A minibinder against retinaldehyde-binding protein 1 from Folsomia candida

The starting design was a 68-residue minibinder with two helices, both of which lay against retinaldehyde-binding protein 1 isoform X1 from Folsomia candida. The target sequence used may be a single domain of that protein. All structures and binding effects described here were computed, and none was measured.

Target sequence: MELKSNQKIDKLIELRSKIKVHEKLCHFSDILDDKFVNGFLEGKKYDVHETIFCLENYIELRTVKYRKLIQPFLPSRASLLGTEFVNFLSSRDHHGRHVAVFNISAWNPSLVSLQEVVVTGLFIFDEAIRRYVATSDEFVLIANYGGVSFEQAKVITPRLAFQVLELYLKCLPGRQKRRISYMKTL

Starting binder sequence: KASKEELKKLKKEFNDLKEKYDDHLDEYKDLKDAGEEISDEKYNKYITKRKKLYNQLMAAGERILDAL

Predicted starting complex, target first:
């Protein structure tokens, strides 16, 4: 079902009103600006219930459950990890999705921890939401493992991968089961 | 640590729960695609079951991690 422009505005107003009186979300207005929450709302196809639930997960996982993982790292907008690590392609794929390529060999674990890499990725997607109103259904992540060293493989633990999966699955708009398939091909 | 067969069983339990979780999400999606208006009460029932399945799925994942 496709909404008209005035119906979309009405849904955003409803969402903002519910955030304002929400026990937890009301305290995060500096993070939950209009562009950001509209990205979630669009990603949930203007389902206000699902948008609120998604935002609750976003805040809970980042400020409570995984606070210690995330809090120590500040993102760089222009040159995170020396630029080669992540590349957003200018072209969309044949399904119209944005494509991001992660070049794992460009990461030096002696200089940049896996935790910092993970947190940087999360902040990059936050910025993409604000700029492009993107949903997880509109992204394809390609992990290039070409040239991965034993030292890089040694720092990737199953427990950290599990934590990253929860952050990724619960925190992004438009969560879909199909993203887990890409992680299994490794 | 766990045997190869025990780990295979734990992975199957995880995948079975993932299927149940995904099926539950698909049920809600089908209602929304049909244009059904979802009341607060109906949503609360839906989200309560979703949270339960999610917790079971995460617990199954933790059992795999503990077995490694």
């Amino acid at each position: 079902m496709e909404l008209k422009s005035n119906q979309k505005i009405d849904k955003l107003i409803e969402l903002r009103s519910k955030i304002k009186v929400h026990e937890k979300l009301c305290h995060f207005s500096d993070i939950l600006d209009d562009k950001f929450v509209n990205g979630f709302l669009e990603g949930k196809k203007y389902d206000v219930h699902e948008t609120i639930f998604c935002l609750e997960n976003y805040i809970e996982l980042r400020t409570v459950k995984y606070r210690k993982l995330i809090q120590p790292f500040l993102p760089s907008r222009a040159s995170l990890l020396g630029t080669e690590f992540v590349n957003f392609l200018s072209s969309r794929d044949h399904h119209g999705r944005h494509v991001a390529v992660f070049n794992i060999s460009a990461w030096n674990p002696s200089l940049v921890s896996l935790q910092e890499v993970v947190v940087t990725g999360l902040f990059i997607f936050d910025e993409a939401i604000r700029r492009y109103v993107a949903t997880s259904d509109e992204f394809v992540l390609i992990a290039n493992y070409g040239g991965v060293s034993f030292e890089q493989a040694k720092v990737i633990t199953p427990r950290l991968a599990f934590q990253v999966l929860e952050l990724y699955l619960k925190c992004l708009p438009g969560r879909q089961k199909r993203r887990i398939s890409y992680m299994k091909t490794l | 640590k766990a045997s190869k067969e025990e780990l295979k069983k734990l992975k199957k339990e995880f995948n079975d729960l993932k299927e149940k979780y995904d099926d539950h999400l698909d049920e809600y999606k089908d209602l929304k695609d049909a244009g059904e208006e979802i009341s607060d009460e109906k949503y609360n029932k839906y989200i309560t079951k979703r949270k339960k399945l999610y917790n079971q799925l995460m617990a199954a994942g933790e059992r795999i991690l503990d077995a490694l």

The binder's second helix made most of the contacts. Near its beginning, D40, Y43, I47, R50 and K51 covered the target's H49, E50 and F53. Further along, binder Y54, M58, E62, L65 and D66, followed by the terminal L68, ran along a target helix bearing P158, R159, F162, E166 and K170. The first helix contributed Y28 and K32, which both met target D47. Each mutant was made from the best design so far, called the reference, and compared with it.

The first mutant, N to D at position 15, ranked about level with the starting design. This first-helix position made no lasting contact with the target as either residue, so the added negative charge had no evident partner. The substitution was not kept.

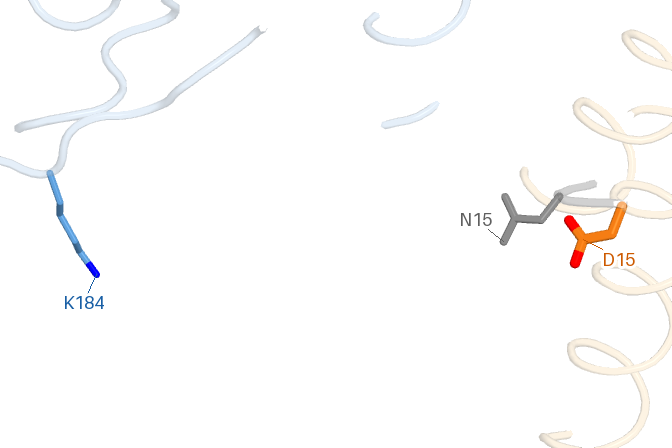
N to D at binder position 15 with target K184, showing the old side chain in gray, the new one in orange and the target in blue. Each close-up shows one of several predicted models, with close polar atoms joined by dashes; some don't hold up in repeat predictions, and the text doesn't count them.

D to R at position 26 together with K to E at position 32 was predicted to bind far worse, and the mutant could not be placed reliably on the target. In the reference, binder D26 had only grazed target K177, while binder K32 had formed a salt bridge with target D47. Each charge reversal would put like charges close together, arginine near K177 and glutamate near D47. Repulsion was a plausible cause, but the two effects could not be separated, and both substitutions were dropped.

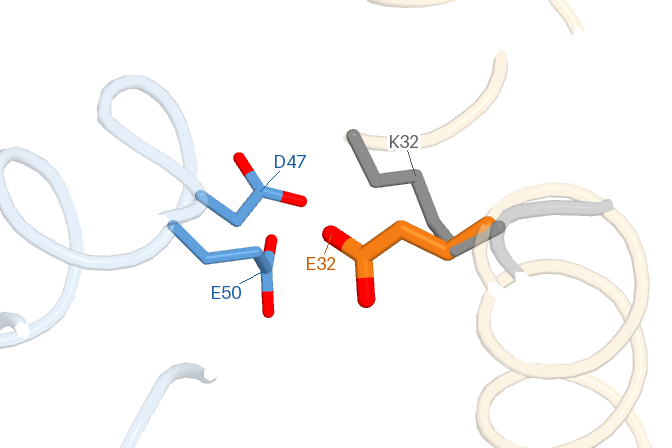
K to E at binder position 32, overlaid on the reference pose, with target D47 and E50.

With M to V at position 58, predicted binding was essentially unchanged. The valine rested against target F162 as the methionine had, although binder E62 lost its contact with that ring. A shorter hydrophobic side chain apparently sufficed here, but it offered no advantage and methionine stayed.

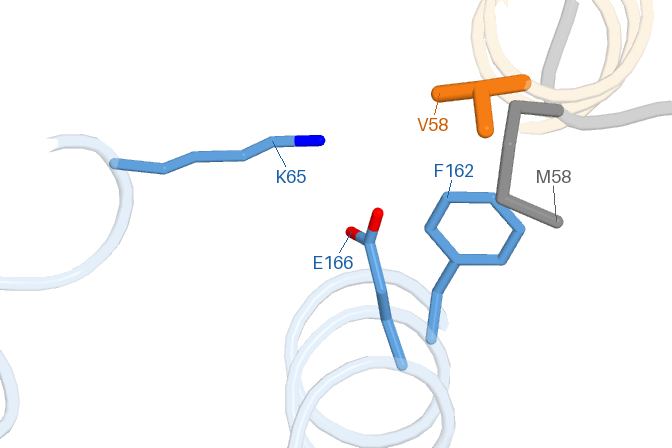
M to V at binder position 58, with target K65, F162 and E166.

L to I at position 65 also left the ranking where it was. Near the end of the second helix, both isomers lay against target P158, R159 and F162. This largely nonpolar patch seemed indifferent to where the side chain branched, and leucine was retained.

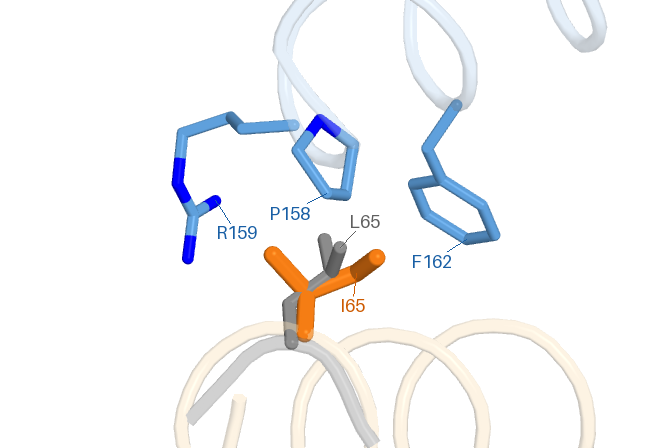
L to I at binder position 65, with target P158, R159 and F162.

The next mutant combined K to Y at position 18 with D to M at position 22, and it ranked far lower. No dependable binding pose emerged. Neither first-helix residue had been in regular contact with the target, so the contacts did not explain the loss. Replacing two charged residues with bulkier, less polar ones may have disturbed the helix or its approach to the target. Neither was carried forward.

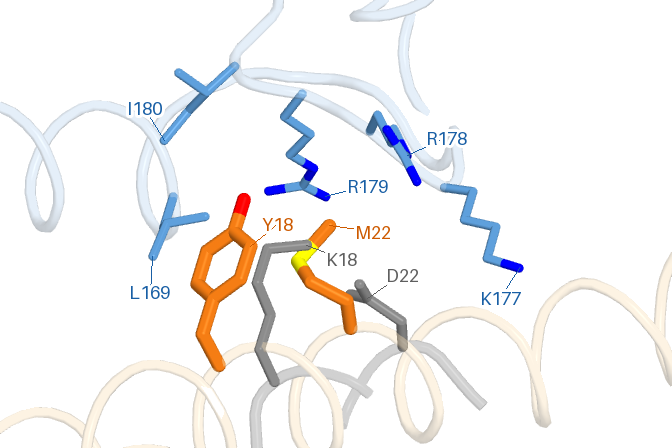
K to Y at binder position 18 and D to M at position 22, with target L169, K177, R178, R179 and I180.

I to T at position 47 was predicted to bind about as well as the reference. Threonine, branched like isoleucine but smaller and more polar, still touched target F53. Binder Y43 now reached F53 as well, while binder K32 no longer lay against target D47. The site seemed to tolerate some polarity, and the reference was left as it was.

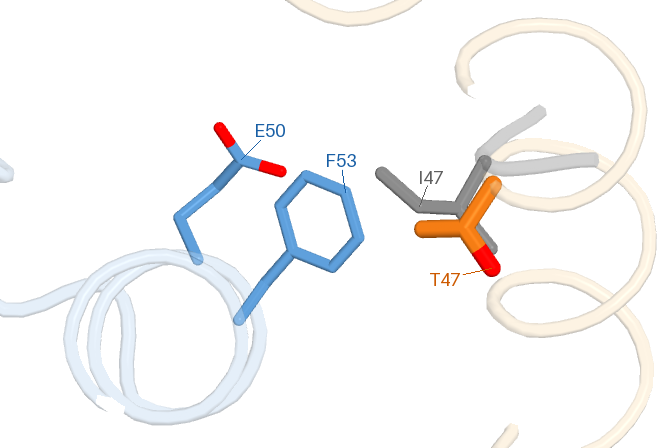
T replacing I at binder position 47, with target E50 and F53.

Predicted binding was far weaker with Y to I at position 28, and the position of the binder became uncertain. The tyrosine had reached from the first helix to hydrogen bond with target D47 and lie against target E50. Isoleucine has neither the hydroxyl nor the long, flat ring, and it probably could not serve this acidic patch. Tyrosine remained.

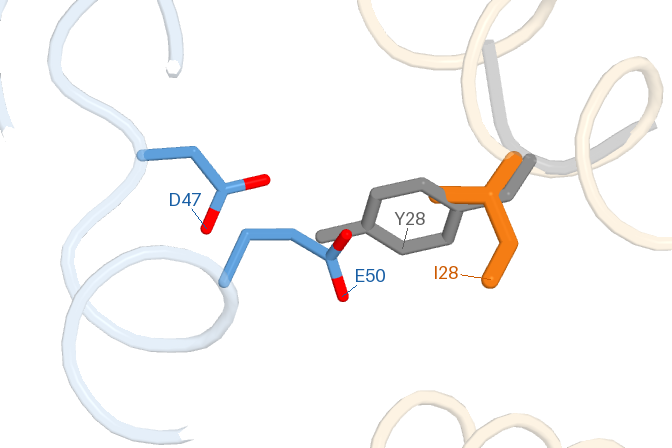
Y to I at binder position 28, superimposed on the reference pose, with target D47 and E50.

R to L at position 50 ranked far lower too, again without a reliable pose. The binder's arginine had formed a salt bridge with the target's E50 and leaned on target F53. Leucine might suit the aromatic ring, but it cannot pair with a carboxylate, so the missing charge was the likely problem. The arginine was kept.

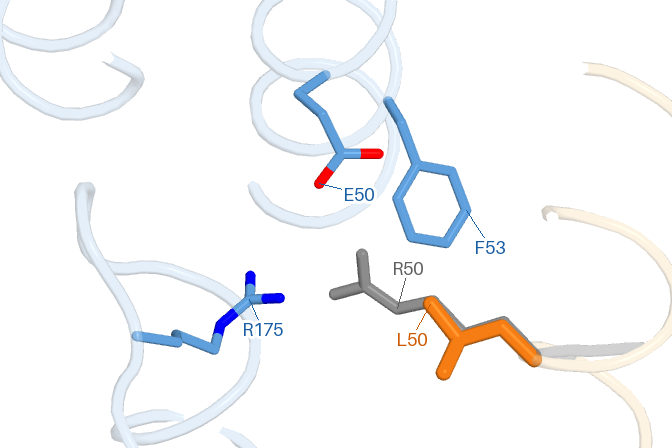
R to L at binder position 50, overlaid on the reference pose, with target E50, F53 and R175.

Changing D to E at position 66 made no real difference to predicted binding. The longer acid preserved the salt bridge with target R159, while binder E62 slipped off target F162. The flexible arginine could presumably meet an acid of either length. Aspartate stayed in place.

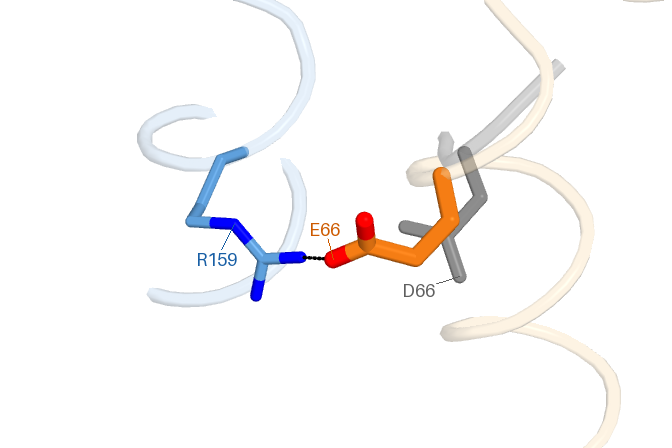
D to E at binder position 66, with target R159.

The mutant with K to Y at position 29 ranked higher. The lysine had found no stable partner, whereas the tyrosine lay against R175 in a target loop. Binder D33 also gained a salt bridge with R175, although the one between binder K32 and target D47 was lost. An aromatic ring can stack against arginine, and removing a positive charge may have made this basic loop easier to approach. This mutant became the reference.

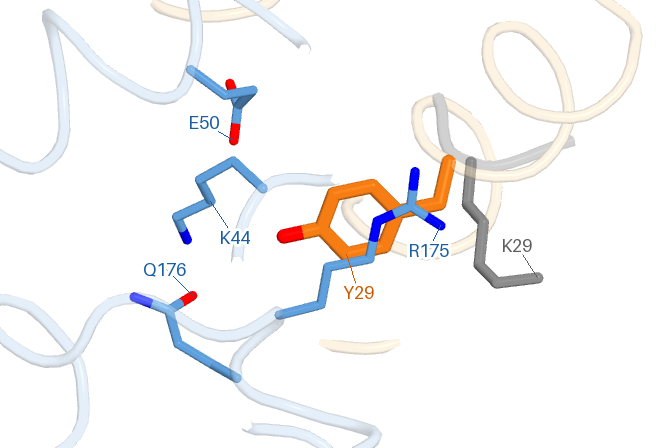
K to Y at binder position 29, with target K44, E50, R175 and Q176.

I to L at position 47 ranked alongside the new reference. Leucine met target F53 just as isoleucine did. Taken with the threonine result, this suggested that the ring needed no exact shape from this position, and the substitution was not adopted.

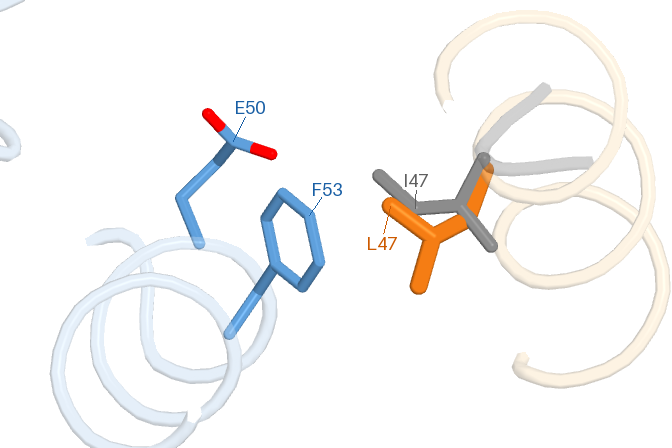
I to L at binder position 47, with target E50 and F53.

Predicted binding held steady with I to V at position 64. Neither side chain engaged the target from this part of the second helix. Far from the substitution, binder Y43 gained a hydrogen bond to the backbone of target H49, and binder Y28 stopped resting against target D47. These shifts had no clear net effect, and isoleucine was retained.

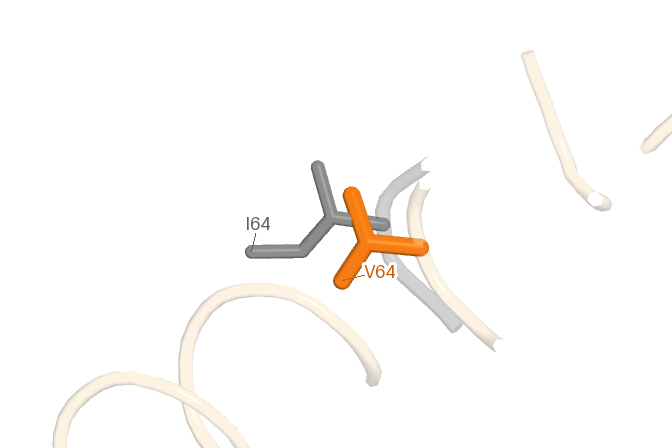
I to V at binder position 64, with no target residue near enough to be shown.

D to F at position 26 was predicted to bind better. Where the aspartate had only brushed target K177, the phenylalanine lay against both K177 and R178. Binder F14 also picked up a contact with target L165. Lysine and arginine have long nonpolar stems and charged tips that can both interact with an aromatic face, which may explain why a ring outdid an acid beside this positive loop. The mutant, now carrying F26 and Y29, became the reference.

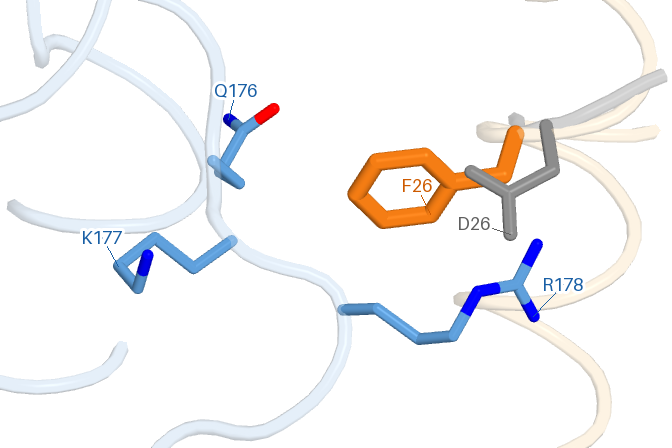
D to F at binder position 26, with target Q176, K177 and R178.

N to D at position 15 and I to L at position 47 were then combined, and the mutant ranked about the same as the reference. Binder position 15 still had no regular partner, and the leucine still touched target F53. The pair was as neutral as each substitution had been alone, and it was set aside.

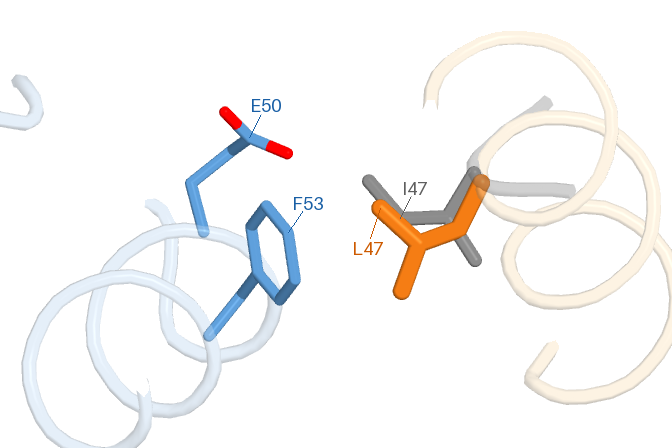
I to L at binder position 47, with target E50 and F53.

Predicted binding was stronger when N to D at position 55 was paired with L to K at position 57. Neither new second-helix residue made a lasting contact with the target, and the old leucine had only skimmed target L169. The differences appeared elsewhere. Binder D22 gained a hydrogen bond to target Q176, binder Y54 left target L169 and settled against E166, and binder D66 regained its salt bridge with target R159. The contact between binder F14 and target L165 disappeared. The binder may have seated itself a little differently, but the gain could not be assigned to either substitution. Both went into the new reference.

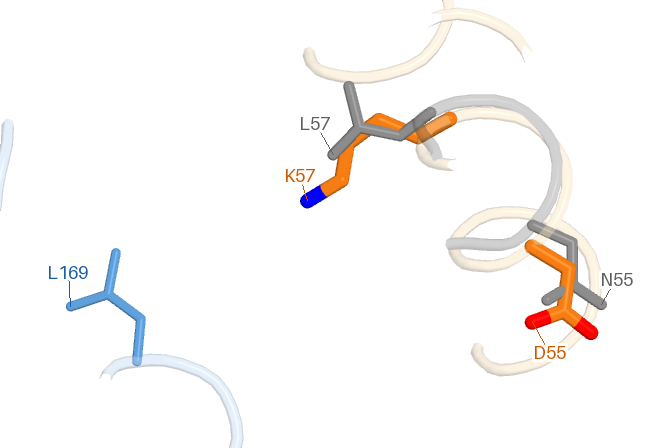
L to K at binder position 57 and N to D at position 55, with target L169.

Y to E at position 29 with L to V at position 68 gave no appreciable change in rank. The glutamate kept the contact with target R175, added a hydrogen bond to it involving the backbone, touched target K177, and hydrogen bonded to the backbone of target Q176 and K177. Binder D30 switched its salt bridge from target R178 to K177, and binder F26 lost touch with R178. At the C-terminus, valine no longer reached target P158. An acid thus seemed another way to engage the basic loop, though gains and losses may have cancelled. Neither substitution was kept.

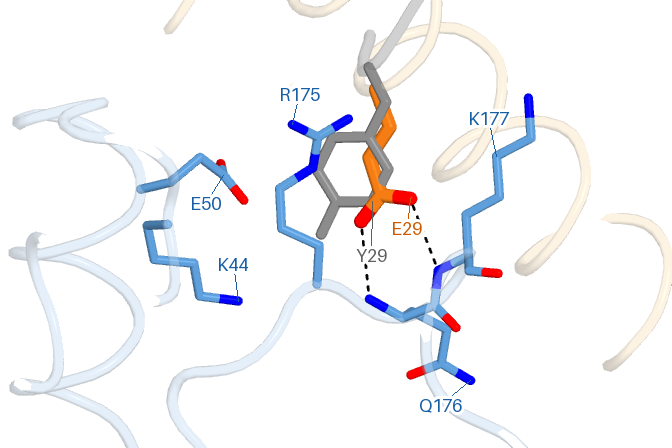
Y to E at binder position 29, with target K44, E50, R175, Q176 and K177.

D to G at position 66 was predicted to bind much as the reference did. Glycine gave up the salt bridge with target R159 and made no contact in its place. That bridge, close to the binder's end, apparently contributed little, perhaps because binder E62 also paired with R159. The reference kept its aspartate.

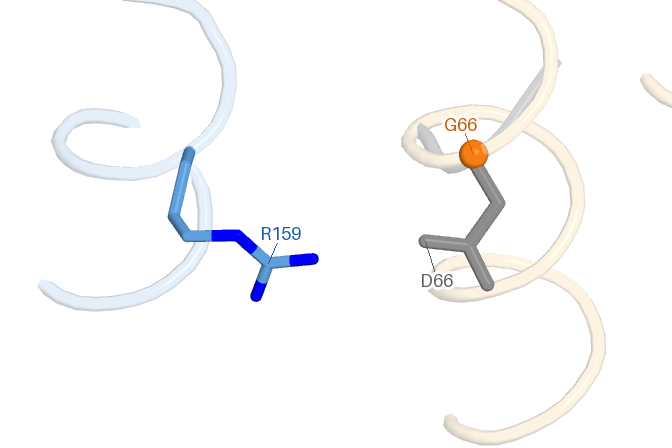
D to G at binder position 66, with target R159.

The best design overall carried four substitutions: D to F at position 26, K to Y at position 29, N to D at position 55 and L to K at position 57. It ranked far higher than the starting design, and its interface was predicted with confidence.

Final binder sequence: KASKEELKKLKKEFNDLKEKYDDHLFEYYDLKDAGEEISDEKYNKYITKRKKLYDQKMAAGERILDAL

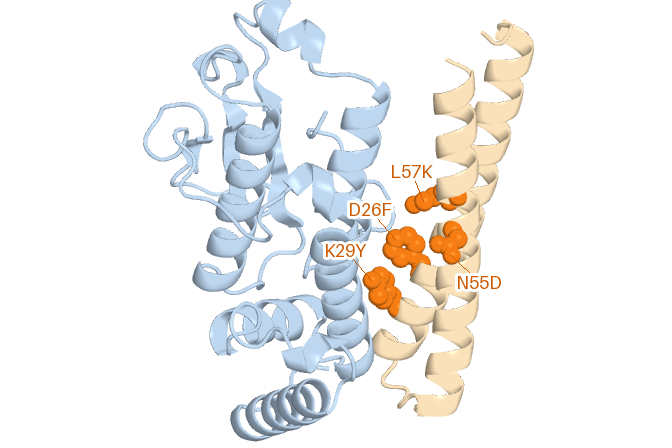
The whole final complex, with the target in pale blue, the binder in pale orange and the side chains that differ from the start as orange spheres.

The predictions favored a binder that kept polar partners for the target's acidic D47 and E50. That meant tyrosine at binder position 28 and arginine at position 50, where aliphatic replacements each ranked far lower. Along the target loop from R175 to R178, they favored aromatic rings at binder positions 26 and 29, accompanied by L25 and the acids D22, D30 and D33. Glutamate was also tolerated at position 29 in a double mutant. The pair D55 and K57 was favored as well, apparently through an indirect effect.

The contacts with target F53 and F162 were more forgiving. Binder position 47 accepted isoleucine, leucine or threonine, position 58 methionine or valine, and position 65 leucine or isoleucine, while the acid at position 66 was dispensable. Binder D40, Y43, K51, Y54 and E62 also lined the interface but were never varied. Besides losing Y28 or R50, the changes the predictions argued against were the paired charge reversals at binder positions 26 and 32 and the tyrosine and methionine introduced together at positions 18 and 22.